Side-chain replacements in a minibinder against Pseudomonas viridiflava acyl carrier protein

The binder covered a largely helical surface of the acyl carrier protein from Pseudomonas viridiflava, where a run of aspartates lay beside exposed cysteine, methionine and tryptophan side chains, flanked by loops. It met this surface with its helices 1 and 3.

Target sequence: MDAEANREELTQEIIELFVSIIGFTPREAVSAQTNFIKDFDIIDDDLTCFMMQVKWRYKLNPDPGWQKIETIDEVVNLVMGKR

Starting binder: SLEMAIFRGEKFAENVDEFIEQAKEEAEENGIDDEELEEKFEELEELLAEHKALVEELKETGDPETAKEIIELGREITEQMVEIMYLINALVSN

All structures and binding effects described here were predicted by computation, and none was measured. Each variant was made from the running best, initially the starting binder.

1. The M85L/Y86F variant, set against the running best, was predicted to bind about equally well. On helix 3, L85 kept methionine's contacts with target M52, K55 and P62 and added W56, while F86 kept target P62 and added P64. These nonpolar substitutes appeared to be tolerated but were not carried forward.

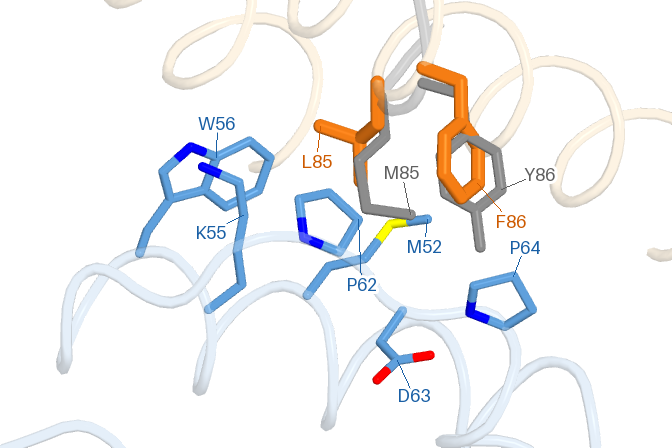
M85L and Y86F near target M52, W56, P62 and P64, with old side chains gray, new ones orange and target residues blue. These views use one predicted model apiece and draw its polar contacts as dashes; a bond that most other predictions lack is treated as absent in the text.

2. With the running best as the baseline, F7S/G74N/M85Y lowered predicted affinity. The small S7 gave up phenylalanine's contacts with target loop residues G23 and F24, and binder E26 and R75 lost their salt bridges. These losses may have outweighed N74 settling against target D45 and Y85 hydrogen bonding to the target L60 backbone.

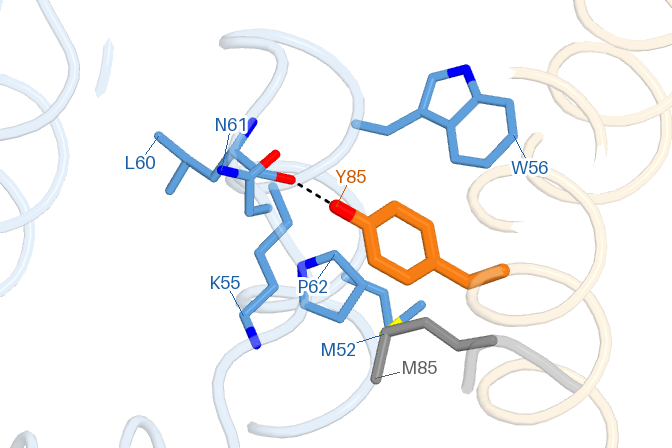
M85Y beside target M52, K55, W56, L60 and P62.

3. Bearing Q22Y/T78V/M81V, the binder was predicted to bind less strongly. Y22 lost the hydrogen bond to target Q53 and the contact with W56, while V78, lacking threonine's hydroxyl, could not hydrogen bond to target D45. Position 81 remained marginal, so the lost polar bonds offered a likelier explanation.

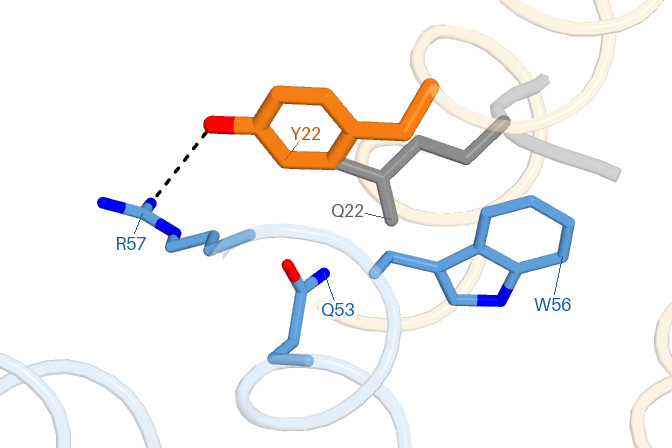
Q22Y beside target Q53, W56 and R57.

4. Versus the running best, F19L/Q22N/R75Q was predicted to be the stronger binder, and all three replacements were carried forward. On helix 1, L19 retained target M52 and W56 and also reached C49 and Q53, suggesting a better fit than the flat ring. N22 preserved glutamine's contacts, and binder E18 gained a hydrogen bond to target Q53. Q75 gave up the salt bridge to target D45, while binder R8 switched its own from target D41 to D46.

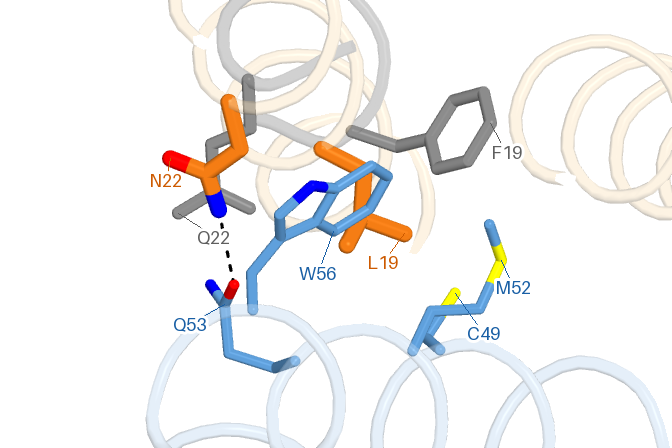
F19L and Q22N against target C49, M52, Q53 and W56.

5. The F7I/E26D/T78E variant, set against the running best, was a far weaker binder in the prediction. I7 left target G23 and F24, and the shorter D26 lost the salt bridge to target K55. E78 exchanged a hydrogen bond to target D45 for one to T48, placing a probably unfavorable negative charge near the aspartates.

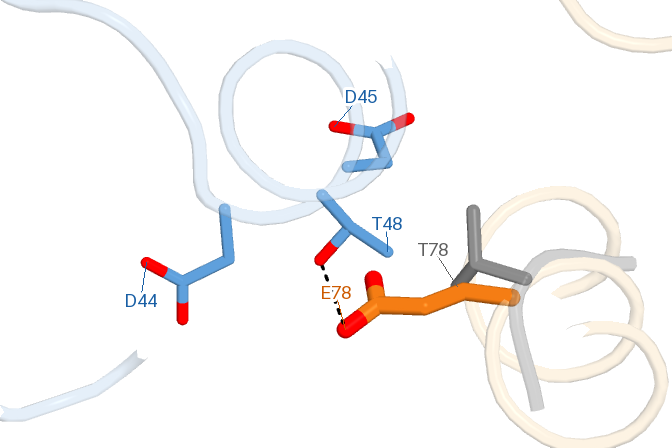
T78E beside target D44, D45 and T48.

6. Relative to the running best, F12M/V16Y/L19F lowered computed affinity. M12 traded target C49 for D46, and Y16 moved against C49. F19 lost target C49 and Q53, and binder N22 lost its hydrogen bond to Q53, possibly because the added rings crowded helix 1.

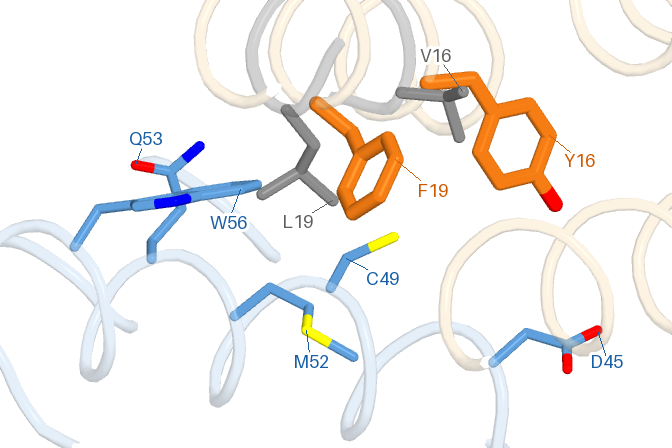
L19F and V16Y near target C49, M52, Q53 and W56.

7. Bearing R8M/I71V, the binder was expected to bind less strongly. R8 had lain against target I43 and formed a salt bridge with D46, whereas the uncharged M8 only grazed them. Position 71 was peripheral before and after, making the lost charge the likelier cause.

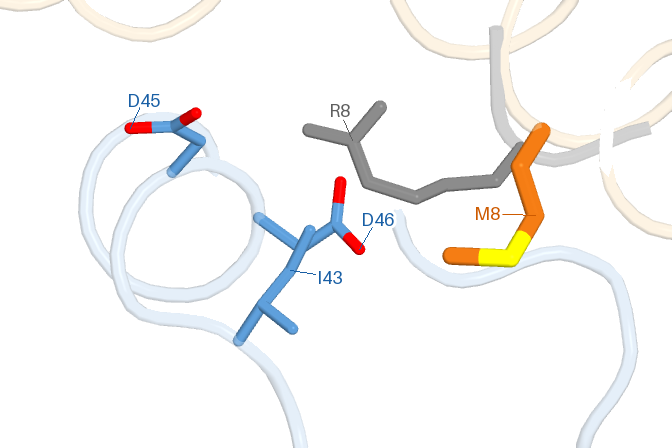
R8M beside target I43, D45 and D46.

8. Versus the running best, T78K/N89L was modelled as the stronger binder, and both replacements were kept. Where threonine had hydrogen bonded to target D45, K78 formed salt bridges with D44 and D45 and lay against T48. L89 lost target P62 and only brushed N61, so the gain plausibly came from charge pairing, although K78 was not tested alone.

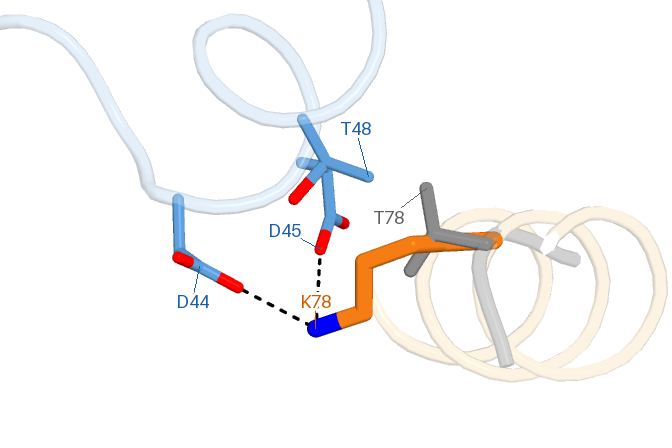
T78K beside target D44, D45 and T48.

9. The E18H/L89R variant, set against the running best, was predicted to be a far weaker binder. H18 lost the hydrogen bond to target Q53. R89 bonded to the backbone of target W56 and L60, but binder L19 lost target C49 and W56, and binder E26 its salt bridge. A shifted pose may have cost more than the new bonds returned.

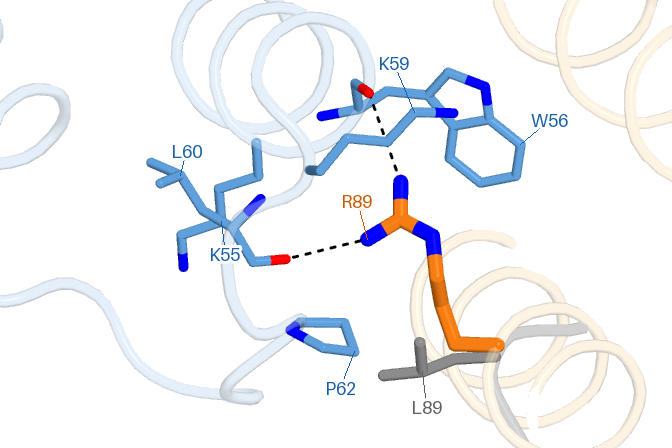
L89R near target W56, L60 and P62, with the old binder superimposed on the new pose.

10. With the running best as the baseline, L19F/K78T greatly lowered predicted affinity. Restoring these starting residues removed the contacts of position 19 with target C49 and Q53 and the salt bridges of position 78 with target D44 and D45. This supported the value of L19 and K78 without separating their contributions.

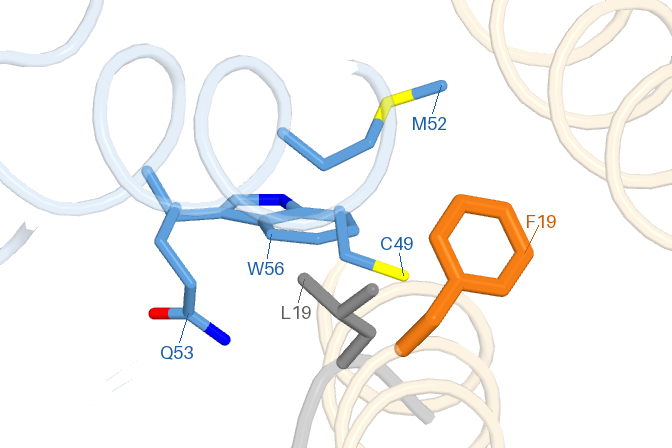
L19F against target C49, M52, Q53 and W56.

11. Bearing Q75H/L89H, the binder was predicted to bind more strongly and became the running best. H75 kept its backbone hydrogen bond to target D45 and added one from its side chain. H89 rested against target N61 and P62, where leucine had made little contact, and binder Y86 reached target P64. Helix 3 thus appeared better secured at both sites.

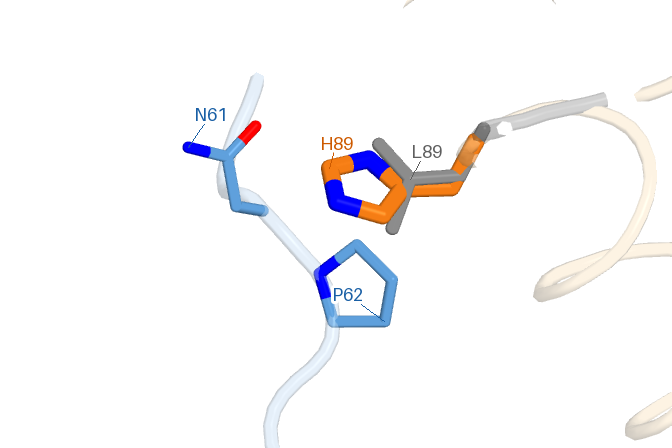
L89H beside target N61 and P62.

12. Versus the running best, L19M/H89D was computed to be the weaker binder. M19 lost target Q53, while D89 left target N61 and formed a salt bridge with K55. Binder M81 and M85 also parted from target W56, suggesting that the new charge pair did not offset looser packing.

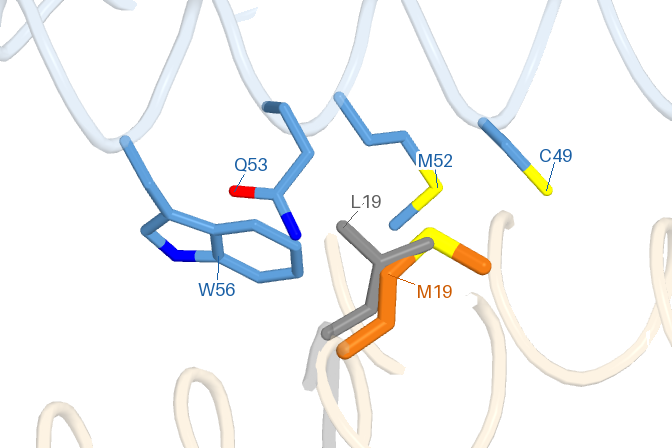
L19M against target C49, M52, Q53 and W56.

13. The H75G/M81W/M85K variant, set against the running best, was predicted to bind far more weakly. H75 had bonded to target D45, and both methionines had covered target M52 and W56. The new complex could not be modelled reliably, so its contacts could not explain the result.

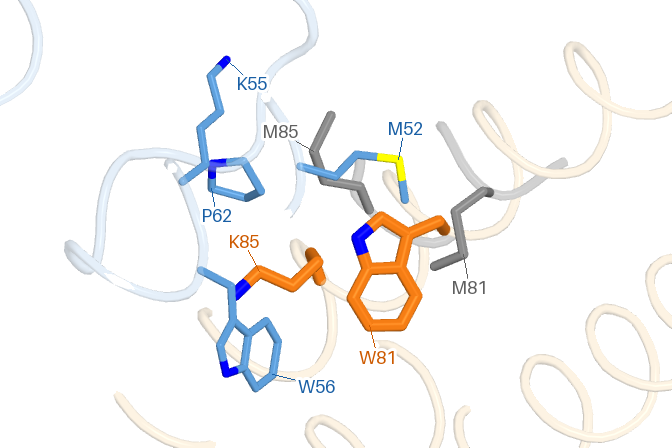
M85K and M81W with target M52, K55, W56 and P62.

14. Relative to the running best, K78P/H89Q sharply lowered expected affinity. P78 lost the salt bridges to target D44 and D45, and Q89 only skimmed target N61 and P62. Proline may also have distorted helix 3, since the backbone of binder H75 no longer bonded to target D45.

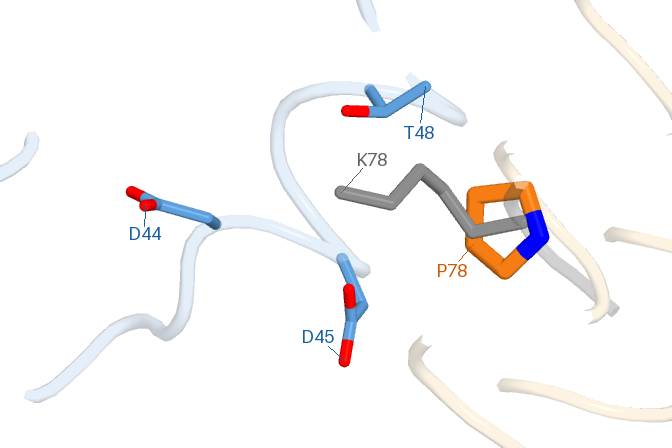
K78P beside target D44, D45 and T48.

15. Bearing E18L/G74Y/Y86I, the binder was predicted to bind much less strongly. L18 touched target Q53 but could not hydrogen bond to it, and I86 lost target P62 and P64. Y74 reached target I43 and D45, perhaps intruding on binder R8 and H75, which lost contacts there.

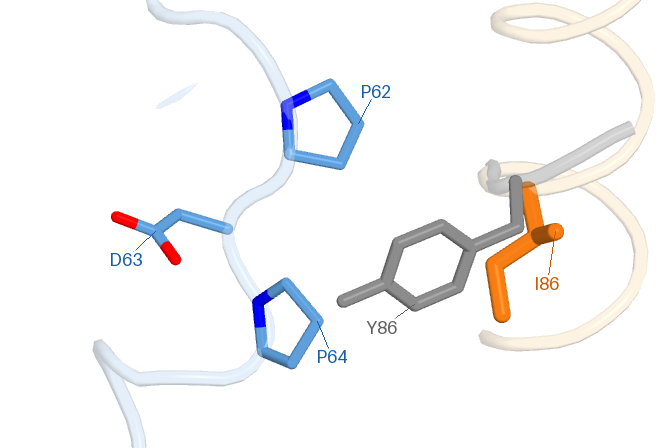
Y86I near target P62, D63 and P64.

16. Versus the running best, K11M/L19F/A23L was modelled as much the weaker binder. M11 lost lysine's hydrogen bond to the target S20 backbone, F19 retained only target M52, and L23 lost alanine's contact with target W56. Binder E26, M81 and M85 also lost interactions with that tryptophan, as though the added bulk held it away.

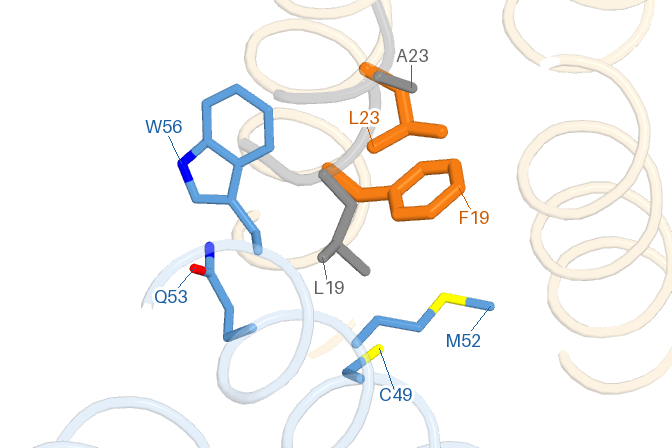
L19F and A23L near target C49, M52, Q53 and W56.

17. The L19H/V82N/Y86F variant, set against the running best, was a far weaker binder in the prediction. H19 kept only target M52, N82 moved against the same methionine, and F86 added target D63 to its proline contacts. Polar groups probably suited the nonpolar surface around M52 poorly.

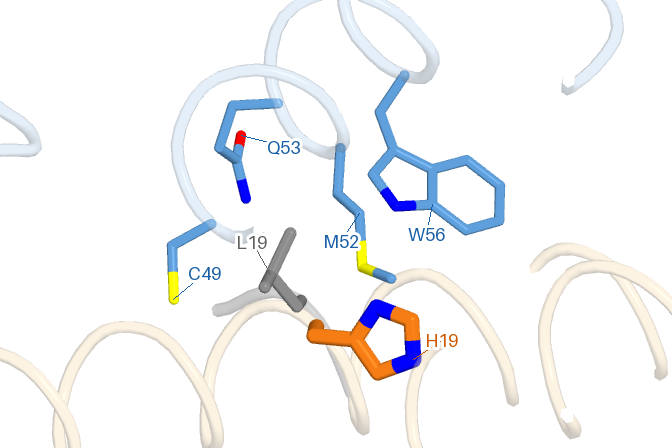
L19H near target C49, M52, Q53 and W56.

18. With the running best as the baseline, M4A/F7M/F12M greatly lowered computed affinity. Binder M4 had only brushed target F24, so alanine removed little contact. M7, however, lost target G23 and F24, and M12 lost target D45, suggesting that flexible chains could not stand in for these aromatic rings.

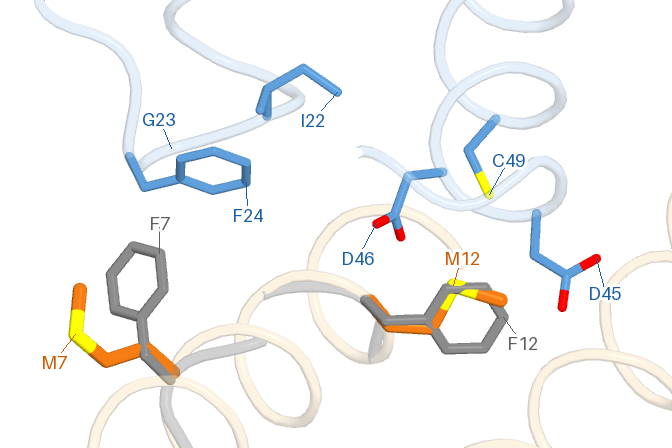
F12M and F7M near target G23, F24, D45 and C49.

19. Bearing R8Y/V82L, the binder was predicted to bind far less strongly. Y8 lay against target F24, I43 and D46, and L82 met target T48 and M52 more fully than valine had. As with R8M, however, the salt bridge to target D46 disappeared and binder F12 left target D45. Extra packing apparently did not compensate.

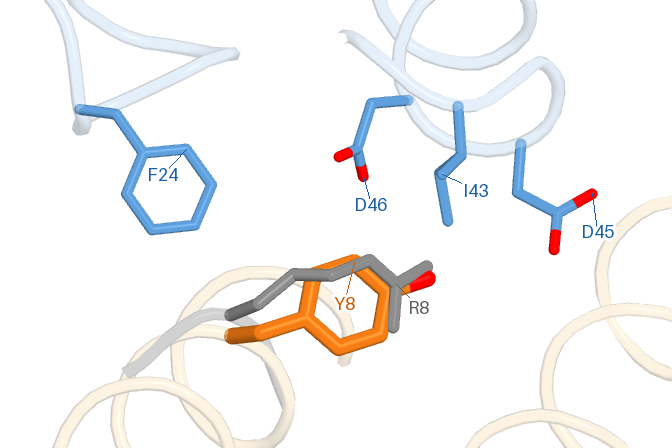
R8Y beside target F24, I43, D45 and D46.

The best design overall was variant 11, which carried F19L, Q22N, R75H, T78K and N89H relative to the start. It was predicted to bind far more strongly than the starting binder, with a confidently modelled interface.

Final binder: SLEMAIFRGEKFAENVDELIENAKEEAEENGIDDEELEEKFEELEELLAEHKALVEELKETGDPETAKEIIELGHEIKEQMVEIMYLIHALVSN

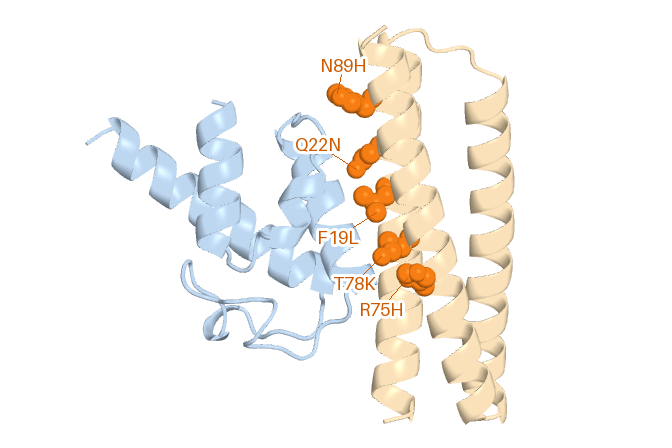
The final complex, with the target pale blue, the binder pale orange and side chains that differ from the start as orange spheres.

At the target's acidic stretch, D44 to D46, the predictions favored positive side chains at binder positions 8 and 78 and a hydrogen-bonding histidine at 75. Around target M52 and W56, they favored leucine at binder position 19, accompanied by a small A23 and nonpolar M81 and M85. Binder E18 and N22 supplied hydrogen bonds to target Q53, and binder E26 paired with target K55. Rings covered the flanks: binder F7 at target G23 and F24, binder F12 at target D45 and C49, and binder Y86 and H89 around target P62.

The predictions disfavored variants that removed the charge at binder position 8 or 78, replaced F7 or F12 with nonaromatic residues, exchanged L19 for phenylalanine, methionine or histidine, or gave up hydrogen bonds to target Q53. Because every variant combined replacements, these preferences for individual positions remained inferences.